Nanobody design against YknY

The target was YknY, the ATP-binding protein of an ABC transporter.

Target sequence: MNVPYRLPETEPIIEAVGVTRTFGKGSAAVHALRGANLSIAPGRLVALRGRSGSGKTTLLNMLGSLDRPTDGAIYFKGKDITGWSDKQRNELRRTELGLIFQSFALVPYMSAYENVEFGLRIAGIAASKRREYAEQALDFVGLKPRMKHRPFELSGGEQQRVAIARAIAHRPSLLLADEPTAELDSRMGLQVMKVFKDLVQQERMTIILTTHDPAIMEIVDQVYALEDGHIVEQG

Starting nanobody (116 residues): QVQLQESGGGLVQPGGSLRLSCAASGDIFSIYAMGWYRQSPGKQRELVATITNRGRTIHVYSVKGRFTISRENAKNAWYLQMNSLKPEDTGVYYCHAHLISGKDSWGQGTQVTVSS

Predicted complex (target, then binder):
């Protein structure tokens, strides 16, 4: 087989080019990212791995437009978003991104349905469509029968699946998840990872998560390892 | 695997120019980003500039407008054109490759000294 060698034809959904992030000044400065490069094709499940302090959460924050690089650039769907205004960044997060940045983080007095429907309000989905979208998202994660339950009535794994439903109900292009299984036992963690794989395979979602769990590395499509603010070889 | 060899370093007066070259060999089509880093005495390596396989370039603030990263595909070579050099640009300059696999590769470095 003679396949021509050339650049991939699929445009990346998100890119980081020479991204640095430095907190503080002078001798007290912390160089959390020191020149990160990555390029993620659409429809993949990707892991950022590293020890605490490696820069993986800092990089995820850059990709999610929650913080600005000190140097370098972030491209989303080919557009340089690095210098976007706060208004543009808010709109990007509201419509194009799904964010899971704390374990569960559900509103405790709202039901599973109400938590998901709240996310749809934030995303600007019309009121007439919200019930259908919320039920579809909860059905996808296997929790439609429990949609009236409050977080207290749900296991940790069920709570995380509600959080996933909330993050995806508006059909974002990209889902970003910070340590999404860290507070779950291995069985519940695998259930959450199956939801992520199904989102990628069935819905063609693109997902980037942070983790240090070796079992998750065997499940994802691609791994970027971070060490001391650099992306290094897979360890 | 990719092998990198830098050249073009040397001694230059403030305000002068140098052009660094990085020749790559081996699995060069697996490279998705090339960078230049520098290490000043007593400091850690820091990014200077990056160019991706898609042609996107980044120069850090301290060199923006003075340094230019580029590539010559026909020769599998990458360059750092350094103009208006300052004493603080003194250091060992390293060529760096990020591969599609996630692995990286470093050259051995070339000394740049900017002194009166």
């Amino acid at each position: 087989m003679n396949v021509p060698y050339r650049l991939p034809e699929t445009e990346p959904i998100i890119e980081a080019v020479g991204v640095t992030r430095t907190f503080g000044k002078g001798s007290a400065a912390v160089h959390a990212l020191r020149g990160a490069n990555l390029s993620i094709a659409p429809g993949r499940l990707v892991a950022l791995r590293g020890r605490s302090g490696s820069g993986k959460t800092t990089l995820l924050n850059m990709l999610g437009s929650l913080d600005r690089p000190t140097d370098g650039a972030i491209y989303f769907k080919g557009k340089d978003i690095t210098g976007w205004s706060d208004k543009q960044r808010n709109e990007l997060r509201r419509t194009e991104l799904g964010l899971i940045f704390q374990s569960f983080a559900l509103v405790p007095y709202m039901s599973a349905y109400e938590n998901v429907e709240f996310g749809l309000r934030i995303a600007g989905i019309a009121a007439s469509k919200r019930r259908e979208y919320a039920e579809q998202a909860l059905d996808f994660v296997g929790l439609k029968p429990r949609m009236k339950h409050r977080p207290f009535e749900l296991s940790g794994g069920e709570q995380q699946r509600v959080a996933i439903a909330r993050a995806i109900a508006h059909r974002p292009s990209l889902l970003l998840a910070d340590e999404p299984t860290a507070e779950l036992d291995s069985r519940m963690g695998l259930q959450v990872m199956k939801v992520f794989k199904d989102l990628v395979q069935q819905e063609r979602m693109t997902i980037i998560l942070t983790t240090h769990d070796p079992a998750i590395m065997e499940i994802v499509d691609q791994v970027y390892a971070l060490e001391d603010g650099h992306i290094v070889e897979q360890g | 695997q990719v092998q990198l060899q830098e050249s073009g370093g040397g001694l230059v007066q403030p305000g002068g120019s140098l052009r660094l070259s990085c020749a790559a060999s081996g699995d060069i089509f697996s490279i998705y980003a090339m960078g230049w880093y520098r290490q000043s005495p007593g400091k850690q390596r820091e990014l200077v500039a990056t160019i991706t396989n898609r042609g996107r370039t980044i120069h850090v603030y301290s060199v923006k407008g003075r340094f230019t990263i580029s590539r010559e595909n026909a020769k599998n070579a990458w360059y750092l054109q350094m103009n208006s050099l300052k004493p603080e640009d003194t250091g060992v300059y390293y060529c760096h490759a990020h591969l599609i696999s996630g692995k990286d590769s470093w050259g051995q470095g070339t000394q740049v000294t900017v002194s009166s």

The site was a patch of strands and loops built from both ends of the target chain. The nanobody's CDR2 lay over target Glu15 and Val17, CDR1 reached Tyr5 and Asn37, and CDR3 met Ile231 and Glu233. Residues are numbered sequentially along each chain, without an antibody scheme. All structures were modelled, and every binding outcome is a prediction from those models, not a measurement. Each round made swaps in the nanobody on the best design so far, called the reference.

Round 1. S30D changed a CDR1 serine that grazed target Tyr5, and R56K a CDR2 arginine that salt-bridged target Glu15 and rested against Val17 and Tyr75. The pair made predicted binding much weaker, and the reference stood. The variant could not be placed reliably. Lysine keeps the charge but lacks arginine's flat guanidinium group, which may matter here, although the new aspartate could also be responsible.

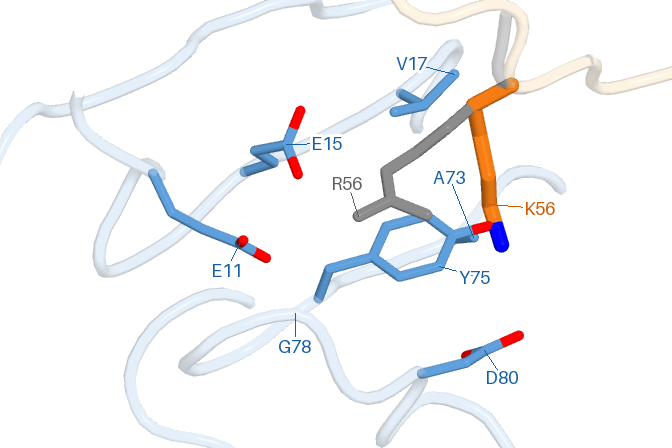
R56K overlaid on the earlier pose near target Glu15, Val17 and Tyr75, with the old side chain gray, the new one orange and target residues blue. In every panel, a dashed line is a polar contact in that particular model; the text follows the consensus of the predictions, so the two can differ.

Round 2. R56K was paired with T52Y, at a threonine touching target Val17. Engineered into the reference, these swaps greatly loosened modelled binding and were dropped. No dependable pose emerged. A tyrosine ring may crowd Val17, but the simultaneous change at 56 left the cause open.

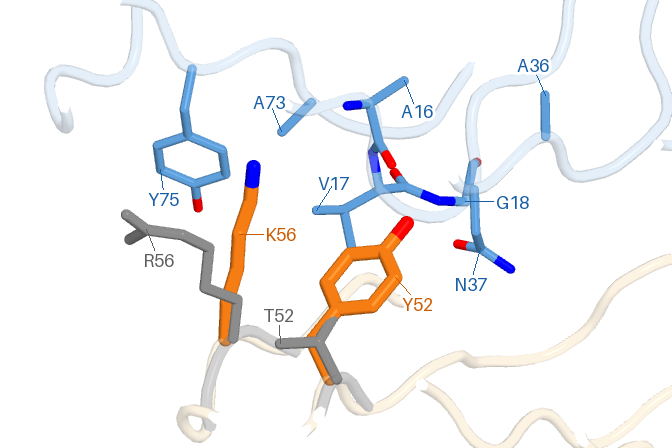
R56K and T52Y overlaid on the earlier pose near target Val17 and Tyr75.

Round 3. Y32Q replaced a ring lying against target Asn37 and Leu38, T52Q altered the Val17 contact, and G102L changed a glycine sharing a backbone hydrogen bond with target Glu233. The predicted effect was much weaker binding, so the reference stayed. The model found no trustworthy placement. Lost aromatic packing or crowding at 52 were plausible, unseparated causes.

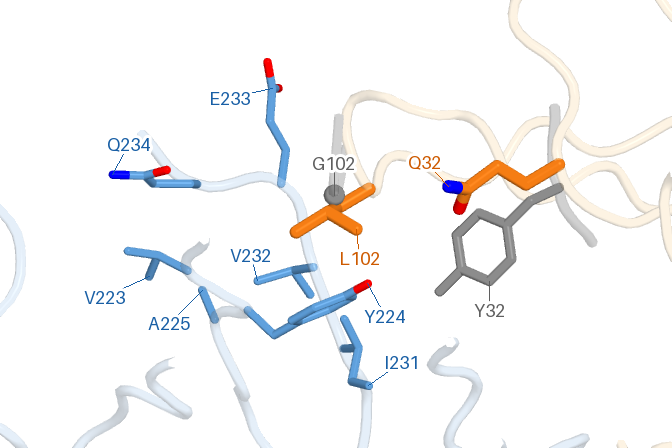
G102L and Y32Q, shown with target Tyr224, Ile231 and Glu233.

Round 4. N53I changed an asparagine that brushed target Leu7, while R56Q neutralized the partner of target Glu15. With both introduced, the prediction was far looser binding, and neither was kept. The pose was uncertain. Glutamine cannot form a salt bridge, so this fitted a need for arginine at 56 without isolating it.

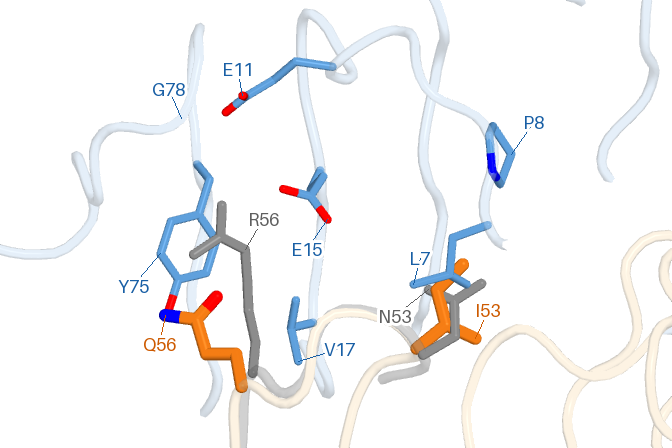
R56Q and N53I overlaid on the earlier pose near target Leu7, Glu15 and Tyr75.

Round 5. I58P replaced an isoleucine nestled against target Val17, Gly72 and Ala73. G102H and K103H changed the CDR3 residues that contacted target Glu233. The trio made computed binding much weaker and was discarded. No reliable complex resulted. Proline may have distorted the CDR2 backbone, and losing the lysine removed a positive charge beside a glutamate.

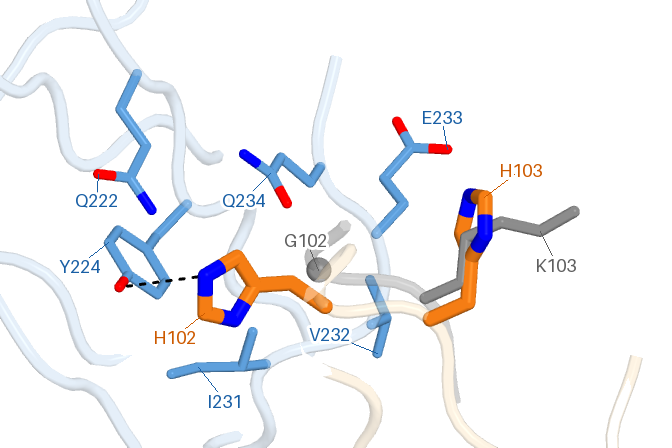
G102H and K103H beside target Val232, Glu233 and Gln234.

Round 6. F29Y added a hydroxyl to the ring touching target Tyr5, and Y32H shrank the ring against target Asn37 and Leu38. In the reference, these swaps sharply loosened predicted binding and were not retained. The variant had no convincing pose. Both rings became more polar, which may have undermined CDR1 packing.

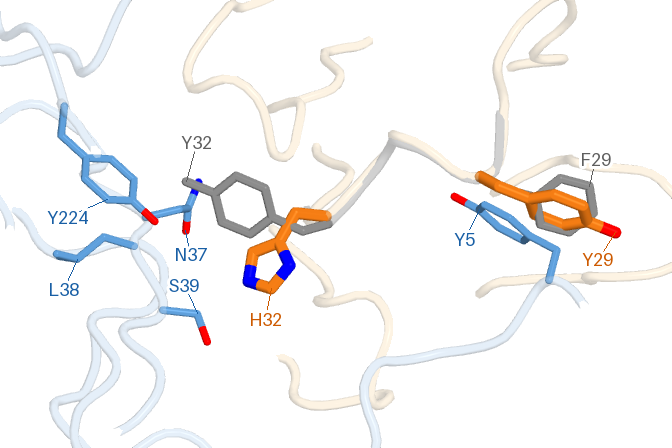
Y32H and F29Y overlaid on the earlier pose near target Tyr5, Asn37 and Leu38.

Round 7. H98N changed a histidine that touched and hydrogen-bonded target Asn37 and Ile231, the latter through its backbone. I100T and D104T changed residues that only skimmed target Gln222 and Ile231 to Glu233, respectively. The predicted effect was stronger binding, and this became the reference. Asn98 retained only packing against Asn37, but the Thr100 backbone hydrogen-bonded Gln222, and Thr104 met Ile231 and bonded to the Glu233 backbone. Removing a negative charge near Glu233 may have helped, though no swap was tested alone.

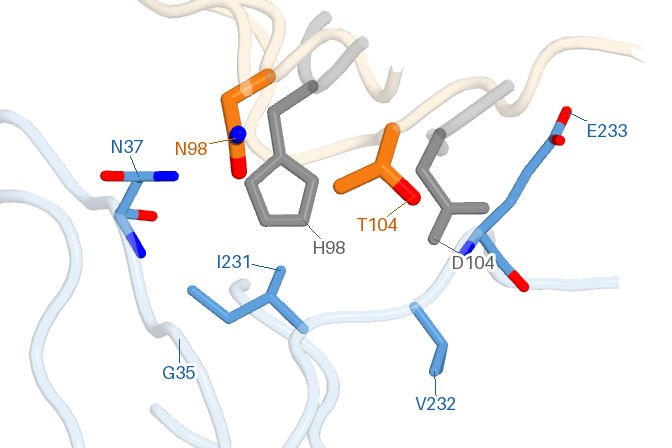
D104T and H98N, shown with target Asn37, Ile231 and Glu233.

Round 8. F29W enlarged a ring now resting on target Val3 and Arg6, and T104F replaced the threonine that engaged target Ile231 and Glu233. Introducing them gave far looser modelled binding, leaving the reference unchanged. No placement was credible. Phenylalanine has no hydroxyl to offer the target backbone, and either ring may have been too bulky.

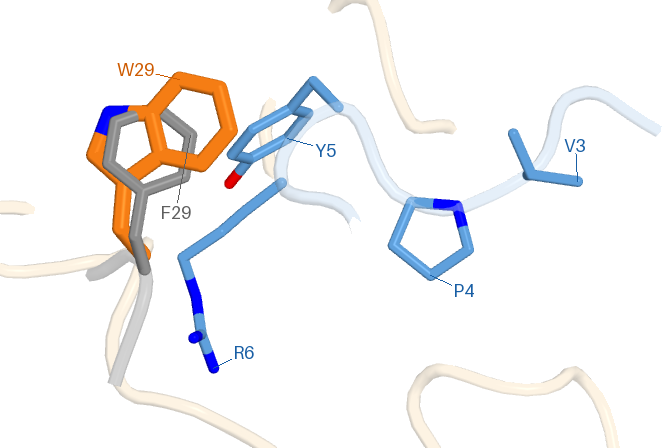
F29W beside target Val3, Tyr5 and Arg6.

Round 9. F29W was combined with Y32G and S101T. The nanobody's Tyr32 had lain along target Asn37, Leu38 and Ser39, hydrogen-bonding the backbone of the first two, while Ser101 grazed target Gln222 and Val223. The swaps made predicted binding weaker and were dropped. Trp29 settled against Tyr5 and Arg6 and Thr101 stayed peripheral, but Gly32 made no lasting contact. Losing the tyrosine was the most apparent explanation.

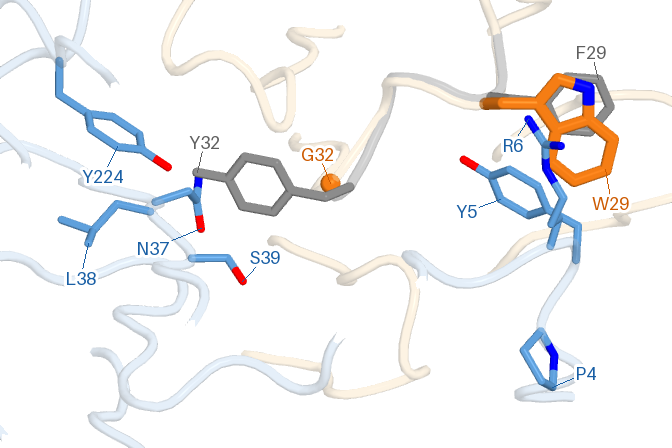
Y32G and F29W, shown with target Tyr5, Arg6, Asn37 and Leu38.

Round 10. I58V trimmed the side chain against target Val17 and Gly72, and N98L made the residue touching target Asn37 nonpolar. Built into the reference, they tightened computed binding and were carried forward. Val58 kept both contacts, while Leu98 touched Asn37 and also reached target Tyr224. The nanobody's Tyr32 traded its Asn37 contacts and Leu38 hydrogen bond for packing and a hydrogen bond with target Glu15. The gain could have come from either swap or from this rearrangement.

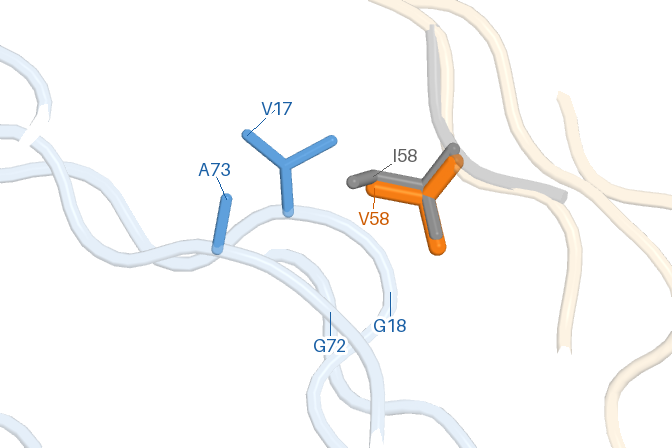
I58V beside target Val17, Gly72 and Ala73.

Round 11. F29I replaced the ring on target Val3 and Arg6, and G102R changed a glycine that now only brushed target Gln222 to Tyr224. The expected effect was stronger binding, and the variant became the reference. Ile29 merely grazed Tyr5, but Arg102 lay against Gln222 and Tyr224 and hydrogen-bonded the Val223 backbone. The nanobody's Lys103 also regained target Glu233. Arginine's reach and polar tip may have supplied what leucine and histidine could not, though each came with other swaps.

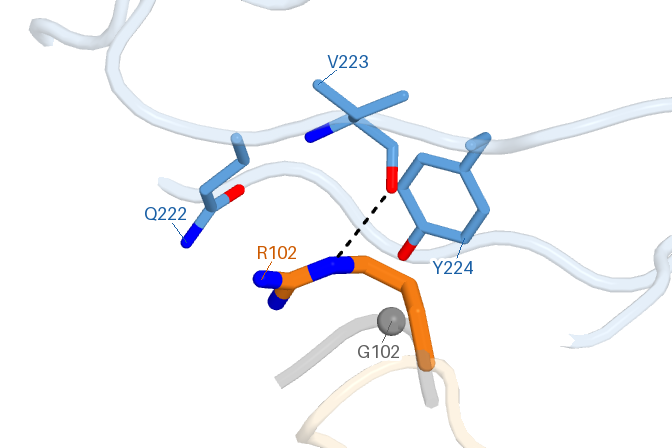
G102R beside target Gln222, Val223 and Tyr224.

Round 12. I29S changed the residue skimming target Tyr5, and T104S removed a methyl group from the threonine now against target Val232. With both introduced, predicted binding was far looser, so the reference held. Ser29 had no persistent contact, and Ser104 only brushed Ile231 to Glu233. These small losses did not explain so large a drop.

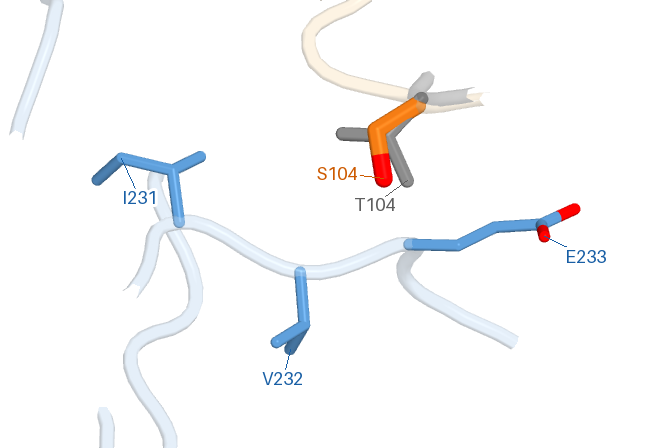
T104S beside target Ile231, Val232 and Glu233.

Round 13. V58H replaced the valine on target Val17 and Gly72, and T104L the threonine on target Val232. They made modelled binding much weaker and were set aside. The complex could not be placed with confidence. Histidine may suit the small nonpolar patch poorly, and leucine, like phenylalanine earlier, put a larger side chain without a hydroxyl at 104.

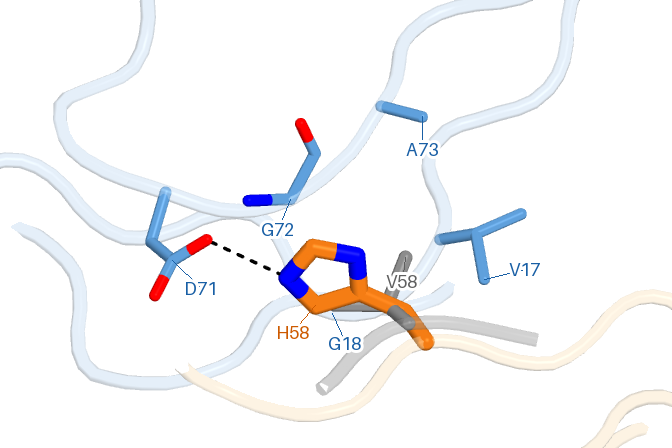
V58H beside target Val17, Asp71 and Gly72.

Round 14. R56W replaced the arginine that salt-bridged target Glu15 and touched Tyr75, and H59K changed a histidine grazing target Asp71. Engineered into the reference, the pair greatly loosened expected binding and was not kept. No reliable pose was found. Tryptophan offers a flat surface but no charge, again suggesting that position 56 needs both.

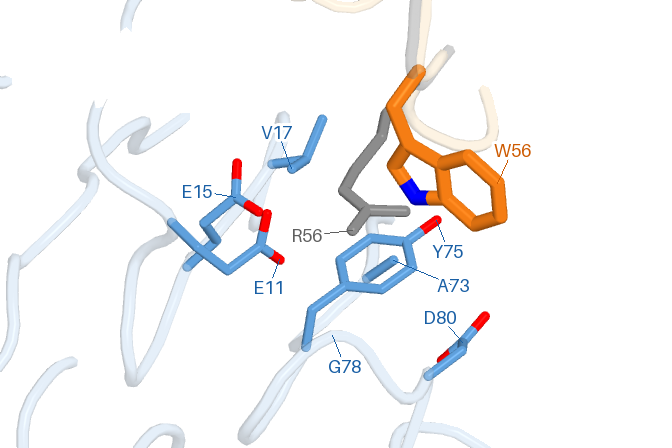
R56W overlaid on the earlier pose near target Glu15, Val17 and Tyr75.

Round 15. L98N restored asparagine at the residue touching target Asn37, and T104S again shortened the one against target Val232. The computed effect was stronger binding, and this became the reference. Asn98 hydrogen-bonded Asn37 and the target's Ile231 backbone, while Ser104 lay against Val232 and paired with it backbone to backbone. The nanobody's Tyr32 left Glu15 and returned to the Asn37 backbone. Rounds 10 and 12 had gone the other way at these positions, so the value of each residue probably depended on the accompanying swaps.

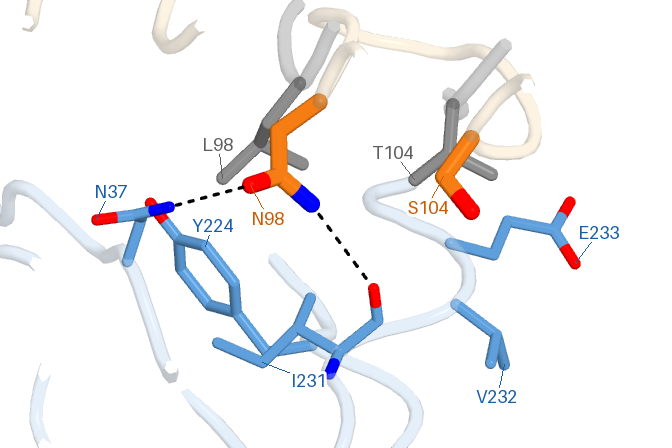
T104S and L98N, shown with target Asn37, Ile231 and Val232.

The round 15 design was the best overall, with a confidently modelled interface and predicted binding far stronger than the start. It carried F29I, I58V, H98N, I100T, G102R and D104S.

Final nanobody: QVQLQESGGGLVQPGGSLRLSCAASGDIISIYAMGWYRQSPGKQRELVATITNRGRTVHVYSVKGRFTISRENAKNAWYLQMNSLKPEDTGVYYCHANLTSRKSSWGQGTQVTVSS

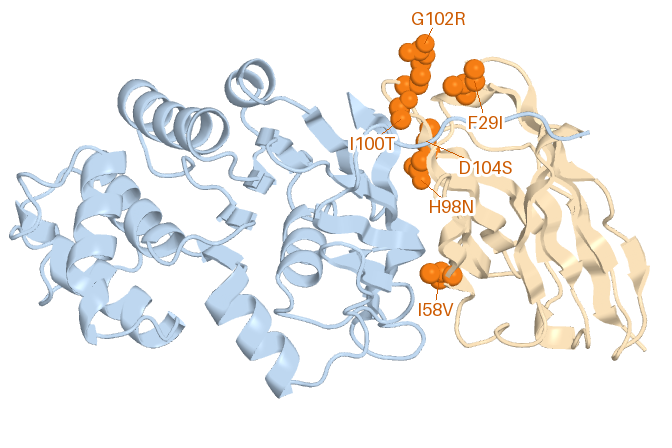
The final complex, with the target pale blue, the nanobody pale orange and side chains that differ from the start as orange spheres.

With every swap made in combination, the positional preferences remain inferences. In CDR2, the predictions favored Arg56 against target Glu15 and Tyr75, with compact Thr52 and Val58 around Val17. Unchanged Arg54 salt-bridged target Glu11 and Glu15. In CDR1, they favored Tyr32 by target Asn37 and a hydrophobic residue such as isoleucine at 29. Untested framework residues added hydrogen bonds, from Tyr37, Gln44 and Tyr61 to target Gly35, Arg34 and Asp71, respectively.

In CDR3, the predictions favored hydrogen bonds to the target's C-terminal strand. Asn98 bridged target Asn37 and Ile231, although leucine also served in one setting. Ser101 and Arg102 ended up paired with the backbone of target Gln234, Lys103 met Glu233, and position 104 suited a small, neutral serine or threonine beside Val232. The models argued against replacing Arg56 or Tyr32, enlarging 52, placing proline or histidine at 58, and putting bulky nonpolar side chains at 104.